The target was a thermonuclease family protein from Paracoccaceae.

Target sequence, whose residues appear without a prefix: MARAEEAPILEARVSKVLDGDTFTLSGESRRIRVWGLDAPEWNHQGGSTATSALRNLISGKHLHCAVLDADRYGRLVAQCLLPNGRDIAAEMIRSGTATEYCRYSGGYYGTC

Starting antibody Fv, with heavy (H:) and light (L:) chains each numbered sequentially: VH: QVQLVQSGAEVKKPGASVKVSCKASGYLFIFGFMHWVRQAPGQGLEWIGKIYPGNGETHFNQKFEDRATLTVDRSTSTVYMELSSLRSEDTAVYYCAKDLVGVMRYWGQGTTVTVSS VL: DIQMTQSPSSLSASVGDRVTITCRTSGNIYNALAWYQQKPGKAPKLLIYNAKKLRDAVPSRFSGSGSGTDYTLTISSLQPEDFATYYCQHYYNQSGTFGGGTKVEIK

In silico complex, binder last:
């Protein structure tokens, strides 16, 4: 089998932030789900705060996203970096607007 | 496609320092951490620490925190590990390894460091 | 700090045998566990991550199981090329800690 071990890298501008852990990139039809991040849904308590925080962090910016998986809803599960190299999930967790998704991240961010 | 190429073997005296380089090829340099792992002759793998090339963030095995320094040169996609105050027990093969979300997927070829009087 | 205990430290087995290696942690690591194979003179090679997921191109005779604090690597039918030392590693909470290793010798 070919050397398909590398994660595909998407580089594109953020087009829309859907909630506190989901957004879209220009030129990619599939939604991006932030790896290791757990945010309340937009229509639940804390969801508008998490959505606003993600929007403030990433709207209009070019991101680099390493695609790690795809979920059963067809979203690309990815680790995404801001232009300055900062990890989006880490920033959202540090700010307290979302939490680490420990079952999935295995405590990678150290807040389990 | 991701390759990690380390600097050549080193022979040092006790009390000296050693600086080992690890150059990454491919587009994954800015993702994940670069780890350093060593293996003394006949012994197991020992994690030294890691550095995030994106912002310089480091984490160390406490055993090495006082003696190990990790740095990045982003312009050459190279990470450096410096270990000071060397002793004979530091004789080992030193590996760099590139993670993706904690999992060390790519490994360098290893650099032998020998510490002898 | 989460400590890791890997056992056994060595074992001898025949081709075709089922081999089991265990790794225990002092606290829950949420399946943030990988298994590596190392042959003499070579860098380690990733076999399994997230406790149970095989890396591409790894033979299906290798499997990972367990959760919480108890994890197991199984080789269902040992082959001559499986002579190696095996290591578990946890990556919970910014760690990279390795177990002590298990040397598998072919009789």
């Amino acid at each position: 089998m070919a050397r398909a071990e590398e994660a595909p890298i998407l580089e594109a501008r953020v087009s829309k932030v859907l909630d506190g852990d989901t957004f879209t990139l220009s030129g990619e039809s599939r939604r991006i789900r932030v790896w290791g991040l757990d945010a309340p849904e937009w229509n639940h308590q804390g969801g508008s705060t998490a959505t606003s925080a993600l929007r403030n962090l990433i709207s209009g910016k070019h991101l680099h996203c390493a695609v790690l998986d795809a979920d059963r809803y067809g979203r690309l599960v990815a680790q995404c970096l801001l232009p300055n190299g900062r990890d989006i999930a880490a920033e959202m967790i540090r700010s307290g607007t979302a939490t680490e998704y420990c079952r999935y991240s295995g405590g990678y961010y150290g807040t389990c | 496609q991701v390759q990690l190429v380390q600097s050549g073997a080193e022979v040092k005296k006790p009390g000296a320092s050693v600086k080992v380089s690890c150059k990454a090829s491919g587009y994954l340099f800015i993702f994940g951490f670069m780890h350093w792992v060593r293996q003394a002759p006949g012994q197991g793998l020992e994690w030294i620490g890691k550095i995030y090339p994106g912002n310089g963030e480091t984490h160390f095995n406490q055993k090495f925190e006082d003696r190990a320094t990790l740095t990045v040169d982003r312009s050459t996609s190279t990470v450096y590990m410096e270990l000071s105050s060397l002793r004979s027990e530091d004789t080992a093969v030193y590996y760099c390894a590139k993670d993706l979300v904690g999992v060390m997927r790519y490994w360098g070829q290893g650099t032998t460091v020998t510490v002898s009087s | 700090d989460i400590q890791m205990t890997q056992s056994p430290s060595s074992l001898s087995a025949s081709v075709g045998d089922r081999v089991t290696i265990t790794c225990r942690t002092s606290g829950n690591i949420y399946n943030a566990l990988a298994w590596y194979q190392q042959k003499p003179g070579k860098a380690p090679k990733l076999l399994i991550y997230n406790a149970k997921k095989l890396r591409d191109a790894v033979p299906s005779r290798f499997s990972g199981s367990g959760s919480g604090t108890d994890y197991t690597l199984t080789i269902s039918s040992l082959q001559p090329e499986d002579f190696a030392t095996y290591y578990c590693q946890h990556y919970y909470n910014q760690s990279g800690t390795f177990g002590g290793g298990t040397k598998v010798e072919i009789k």

All structures and outcomes here were computed, and none was checked by experiment.

## Design 1

L:p.Ile29Val shortened a CDR-L1 residue that grazed Gly106, while L:p.Tyr92Leu replaced a CDR-L3 ring resting on Gly106, Gly107 and Cys112. The predicted verdict was an impaired binder, so the starting design stayed. L:Val29 made no steady contact and L:Leu92 reached only Gly106. A flat ring may cover this glycine-rich loop better than a branched side chain.

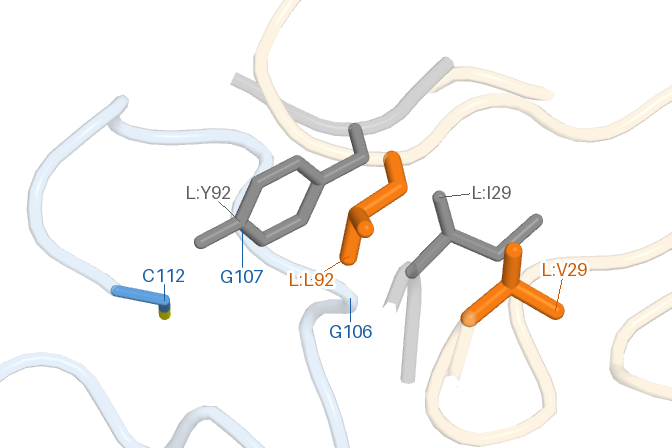
L:p.Tyr92Leu and L:p.Ile29Val near Gly106, Gly107 and Cys112, with old side chains gray, new ones orange and target residues blue. Dashes in these pictures mark polar contacts in a single prediction; the text goes by what most predictions agree on, which may be fewer bonds.

## Design 2

H:p.Tyr52Asn changed a CDR-H2 residue hydrogen-bonded to the Gly85 backbone, and L:p.Tyr91Ser a CDR-L3 residue skimming Gly106. Relative to the start, the predicted interaction was stronger, and both were kept. H:Asn52 lost the bond and L:Ser91 still skimmed Gly106. Elsewhere, L:Lys53 formed a salt bridge with Asp69, but design 1 had gained that too, so the contacts did not fully explain the improvement.

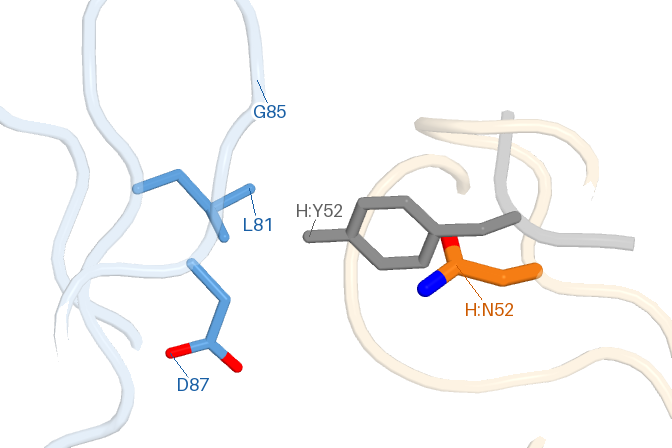
H:p.Tyr52Asn beside Leu81, Gly85 and Asp87.

## Design 3

H:p.Val101Ala trimmed a CDR-H3 residue lying against Trp35, Leu68 and Gln79. In CDR-L3, L:p.Gln94Arg replaced a hydrogen-bond partner of the Tyr108 backbone. The variant gained predicted affinity and became the best design so far. H:Ala101 still met Trp35 and Leu68, and its backbone now bonded to Gln79, perhaps because the smaller side chain allowed a closer approach. The long L:Arg94 lay along Tyr108 and Gly110.

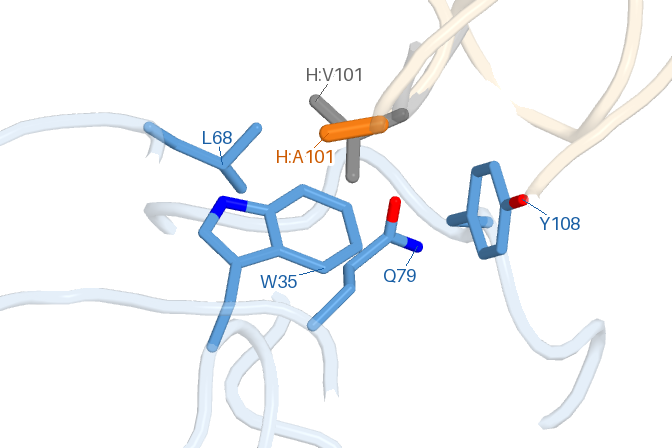
H:p.Val101Ala among Trp35, Leu68, Gln79 and Tyr108.

## Design 4

H:p.Ile30Pro altered a CDR-H1 contact with Leu81, and H:p.Leu100Phe a CDR-H3 contact with Leu68. With these, modelled binding came out weaker than for the best design so far, and neither was kept. H:Pro30 held Leu81 and H:Phe100 added Ala7 and Ala66, but H:Leu28 let go of Ile9. The rigid proline or the bulkier ring may have displaced CDR-H1.

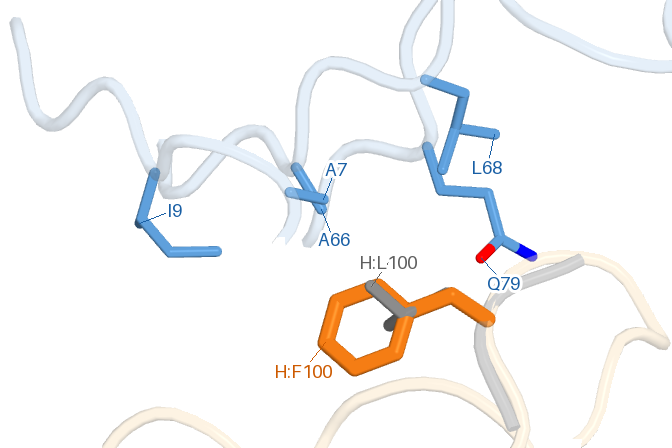
H:p.Leu100Phe with Ala7, Ile9, Ala66, Leu68 and Gln79.

## Design 5

H:p.Gly32Val added a side chain where CDR-H1 brushed Tyr108, and L:p.Arg55Thr changed a CDR-L2 residue with no steady contact. Predicted affinity was greatly diminished, and the pair was dropped. Neither new residue engaged the target. The pose shifted, H:Leu28 moved from Ile9 to His64, and H:Ile30 left Leu81. The loop may have needed glycine's small size or flexibility.

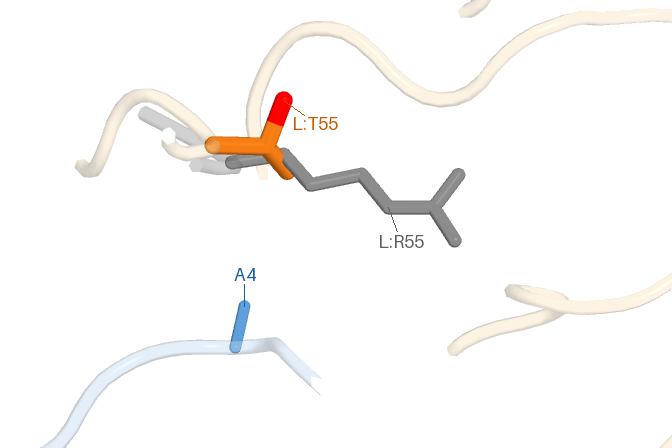
L:p.Arg55Thr near Ala4, with the earlier binder superimposed on this design's pose.

## Design 6

In CDR-H1, H:p.Leu28Tyr changed a contact with Ile9, and H:p.Phe31Ala removed a ring touching Ile9, His64, Cys65, Ala66, Gln79 and Leu81. The computed verdict was an impaired binder, which was set aside. H:Tyr28 retained Ile9, but H:Ala31 only grazed Leu81, and H:Leu100 lost Leu68. A methyl group probably could not cover this largely nonpolar strand surface.

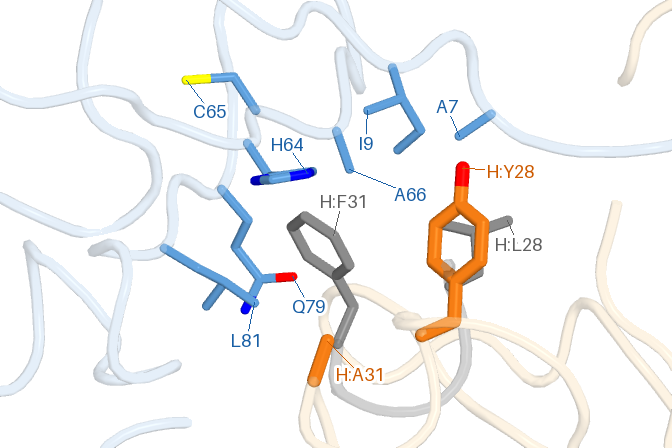
H:p.Phe31Ala and H:p.Leu28Tyr facing Ile9, His64, Ala66, Gln79 and Leu81.

## Design 7

H:p.Gly32Arg revisited the glycine near Tyr108, alongside L:p.Tyr30Arg at a CDR-L1 residue skimming Arg103. Relative to the best design so far, the predicted interaction was far weaker, and both were discarded. H:Arg32 bonded to Gln79 and L:Arg30 met Gly106 and Cys112, but the pose shifted and CDR-H1 lost contacts with Leu81, Gln79 and Tyr108. As with valine, a side chain at H:32 seemed to unseat the loop.

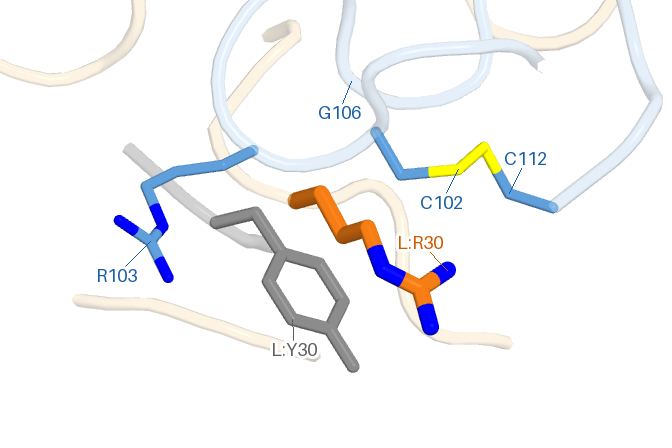
L:p.Tyr30Arg near Cys102, Arg103, Gly106 and Cys112.

## Design 8

H:p.Tyr27His replaced a CDR-H1 ring lying on His64, and L:p.Tyr92Ser the ring on Gly106. The variant lost predicted affinity and went no further. H:His27 turned to Glu6, Ala7 and Ile9, making new hydrogen bonds. L:Ser92 only brushed Gly107 and Tyr108, while L:Asn93 lost its backbone bond to Gly106. Echoing design 1, this suggested that the L:92 ring helped seat CDR-L3.

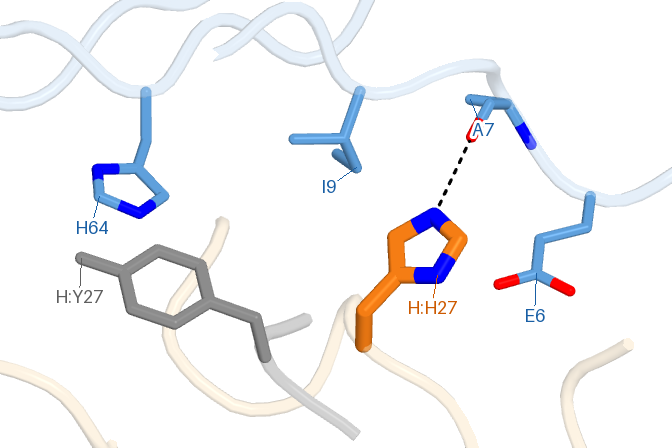
H:p.Tyr27His with Glu6, Ala7, Ile9 and His64.

## Design 9

L:p.Lys53Asn changed the CDR-L2 salt-bridge partner of Asp69, and L:p.Arg94Gln the residue lying along Tyr108 and Gly110. With these, predicted binding came out weaker, so design 3 remained the best so far. L:Asn53, short and neutral, had no steady contact. L:Gln94 touched Gly110 and bonded to the Tyr108 backbone but no longer packed against that residue. Either loss could have mattered.

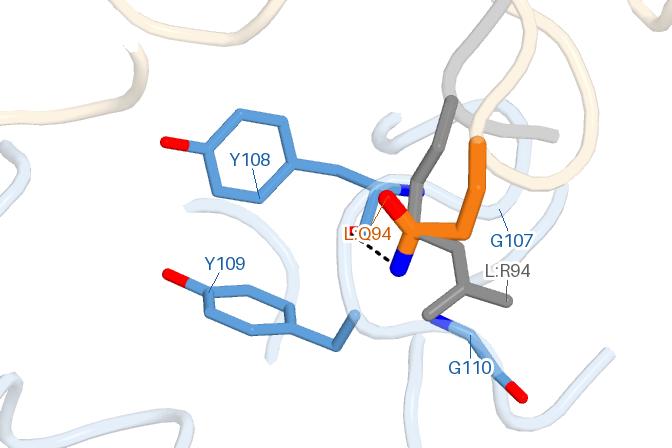
L:p.Arg94Gln along Gly107, Tyr108, Tyr109 and Gly110.

## Design 10

H:p.Tyr27Asn removed the ring on His64, and L:p.Ala32Gln lengthened a CDR-L1 residue grazing Gly106. Predicted affinity was roughly retained, and the pair was not adopted. H:Asn27 only brushed Ile9, whereas L:Gln32 rested on Gly106 and bonded to the Tyr104 backbone. A loss and a gain may have cancelled out.

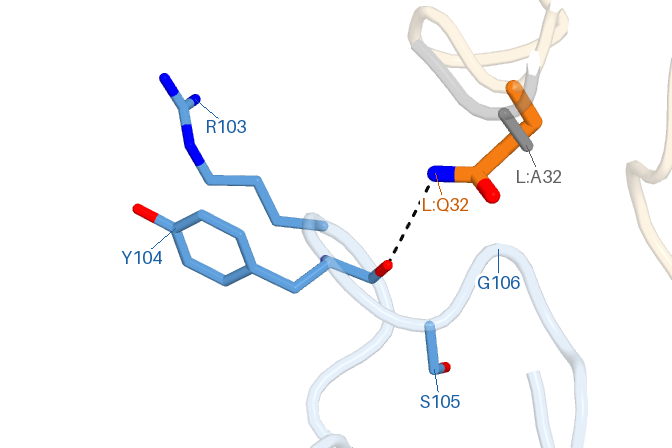
L:p.Ala32Gln beside Arg103, Tyr104, Ser105 and Gly106.

## Design 11

H:p.Ile30Leu changed a contact with Leu81. L:p.Tyr30Ser, L:p.Ser91Phe and the framework substitution L:p.Tyr49Arg changed residues that only skimmed Arg103, Gly106 and Leu68, respectively. The predicted verdict was an improved binder, and all four were carried forward.

L:Arg49 bonded to the Leu68 backbone and joined L:Lys53 in pairing with Asp69, while the other three touched the target only lightly. Elsewhere, framework H:Arg74 bonded to the Asn84 backbone. Extra positive charge beside the acidic Asp69 was a plausible cause, though no design isolated it.

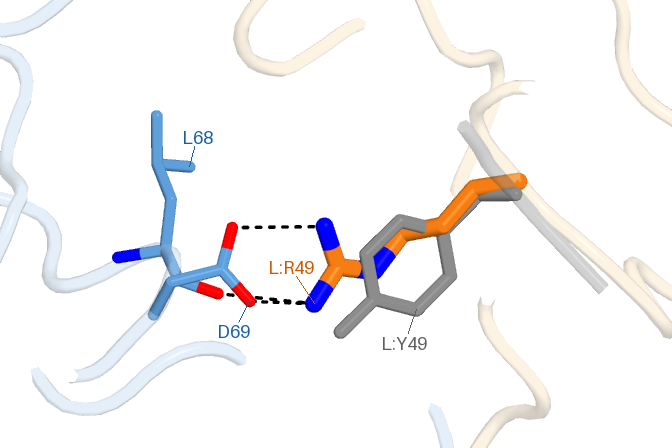
L:p.Tyr49Arg next to Leu68 and Asp69.

## Design 12

H:p.Leu100Asp and H:p.Ala101Arg put charges where CDR-H3 met Ala66, Leu68, Trp35 and Gln79. They came with H:p.Tyr27Phe, at His64, and L:p.Asp56Thr, at a CDR-L2 position without steady contact. Relative to the best design so far, the modelled interaction was far weaker, and none was kept.

H:Phe27 added Ile9, L:Thr56 grazed Glu5, and H:Arg105 paired with Glu5. However, H:Asp100 scarcely reached Leu68, H:Arg101 lost the Gln79 bond, and both Asp69 salt bridges vanished. Charges probably suited this hydrophobic patch poorly.

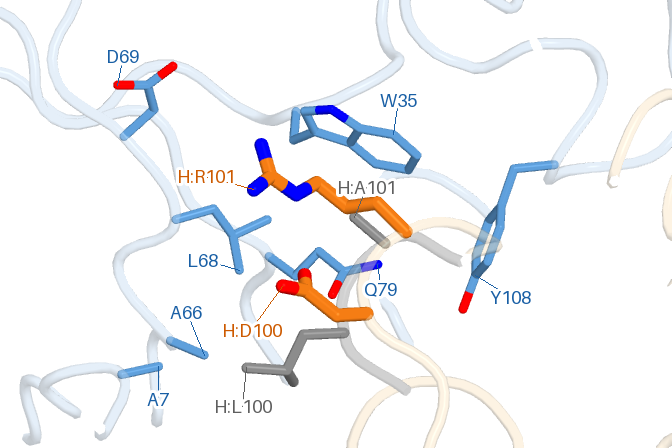
H:p.Ala101Arg and H:p.Leu100Asp around Trp35, Ala66, Leu68, Asp69 and Gln79.

## Design 13

H:p.Ala101Val enlarged the residue bonded to Gln79, and L:p.Asn93Thr changed a CDR-L3 residue whose backbone bonded to that of Gly106. The variant lost predicted affinity and was dropped. L:Thr93 preserved its bond. H:Val101 touched Trp35, Leu68 and Gln79 without the hydrogen bond, a likely cost that a new salt bridge from L:Arg55 to Glu6 apparently did not offset.

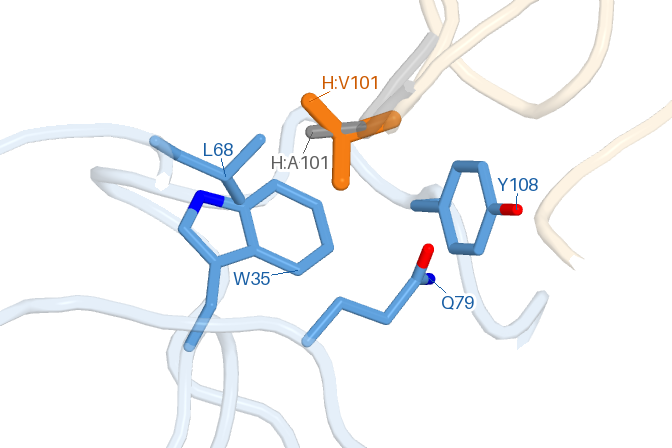
H:p.Ala101Val facing Trp35, Leu68, Gln79 and Tyr108.

## Design 14

L:p.Ser30Arg and L:p.Arg55Lys changed residues grazing Arg103 and Ala4, respectively. With these, predicted binding came out about equal to the best design so far, which stayed in place. L:Arg30 brushed Cys102 and Arg103, and L:Lys55 brushed Glu5, probably too lightly to matter. This tolerance of L:Arg30 pointed further toward H:Arg32 as the trouble in design 7.

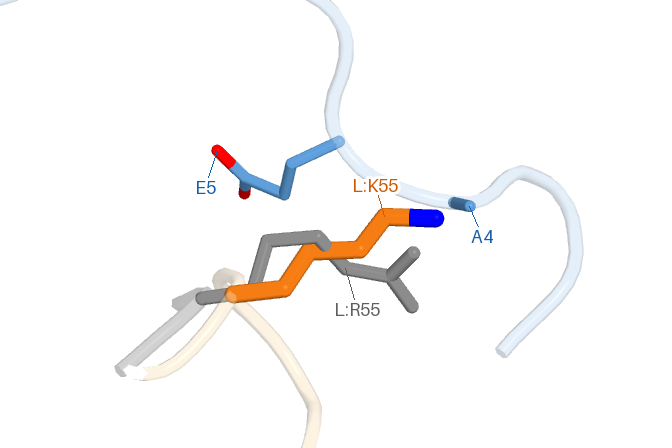
L:p.Arg55Lys near Ala4 and Glu5.

## Design 15

H:p.Ala101Val and L:p.Arg94Gln reversed design 3, at residues now bonded to Gln79 and spread along Tyr108, Tyr109 and Gly110. Computed affinity was diminished, and neither reversal was kept. H:Val101 again lacked the Gln79 bond. L:Gln94 kept the Tyr108 backbone bond and Gly110 but stopped packing on both tyrosines, presumably for want of arginine's reach.

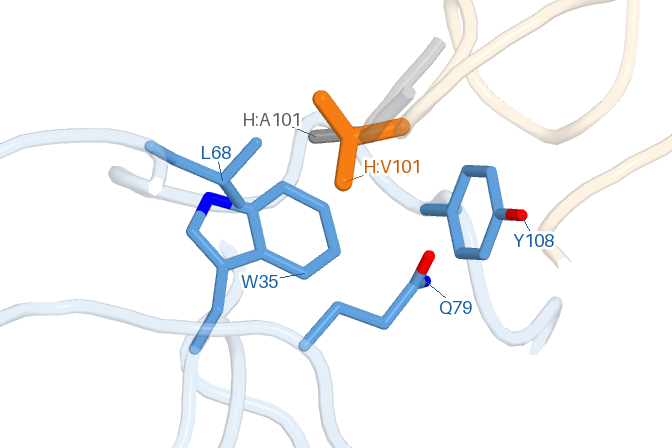
H:p.Ala101Val with Trp35, Leu68, Gln79 and Tyr108.

## Design 16

H:p.Ala101Val and L:p.Arg94Gln returned at the Gln79 and Tyr108 contacts, joined by L:p.Phe91Pro and L:p.Asn93Thr, which respectively grazed and bonded to Gly106 beforehand. The predicted verdict was a severely impaired binder, and all were discarded. L:Pro91 and L:Gln94 had no steady contact, and L:Thr93 bonded to Gly107 and Gly110 instead. The Gln79 bond and the L:Arg49 salt bridge also disappeared. Proline, the only previously untried substitution, may have reshaped CDR-L3.

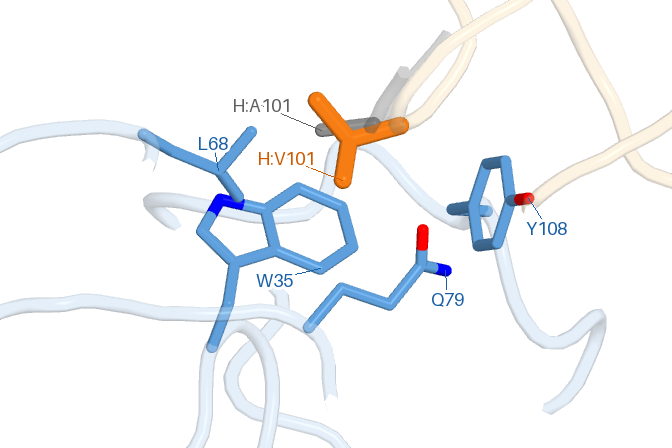
H:p.Ala101Val beside Trp35, Leu68, Gln79 and Tyr108.

## Design 17

H:p.Ala101Val and L:p.Arg94Gln, again at Gln79 and Tyr108, were combined with L:p.Arg49Tyr and L:p.Lys53Asn at both partners of Asp69. Relative to the best design so far, the predicted interaction was weaker, and none was adopted. L:Tyr49 and L:Asn53 made no steady contact, H:Val101 lost Gln79, L:Gln94 packed only on Gly110, and H:Leu100 left Ala66. The missing charges and looser packing probably shared the cost.

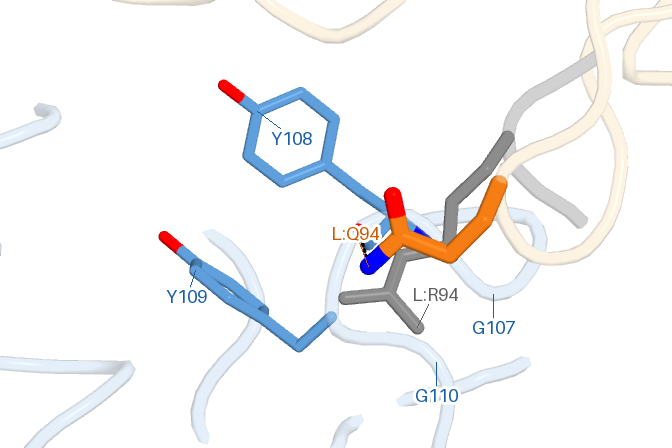
L:p.Arg94Gln with Gly107, Tyr108, Tyr109 and Gly110.

## What the predictions favored

Design 11 was the best overall, with a confidently modelled interface and far better predicted binding than the start.

Final sequence: VH: QVQLVQSGAEVKKPGASVKVSCKASGYLFLFGFMHWVRQAPGQGLEWIGKINPGNGETHFNQKFEDRATLTVDRSTSTVYMELSSLRSEDTAVYYCAKDLAGVMRYWGQGTTVTVSS VL: DIQMTQSPSSLSASVGDRVTITCRTSGNISNALAWYQQKPGKAPKLLIRNAKKLRDAVPSRFSGSGSGTDYTLTISSLQPEDFATYYCQHFYNRSGTFGGGTKVEIK

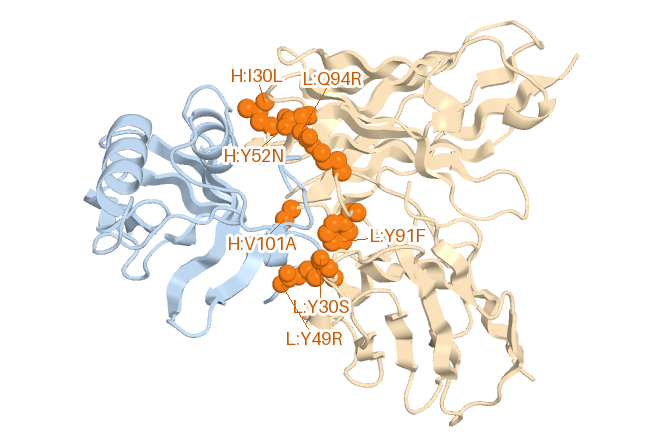
The final complex, with the target pale blue, the binder pale orange and side chains differing from the start as orange spheres.

Substitutions always came in groups, so each preference is an inference. On the target's strands, the predictions favored a large aromatic at H:31, covering the surface from Ile9 to Leu81, and leucine at H:100, against Ala66 and Leu68. Beside Trp35, they favored a small alanine at H:101, whose backbone could reach Gln79.

Asp69 was best served by long, positive side chains at L:49 and L:53. The loop from Gly106 to Gly110 suited tyrosine at L:92, a backbone hydrogen bond from L:93 and arginine at L:94.

The largest predicted losses accompanied side chains at H:Gly32, charges at H:100 and H:101, and proline at L:91, making these the changes to avoid. New contacts did not rescue designs that disturbed the central ones.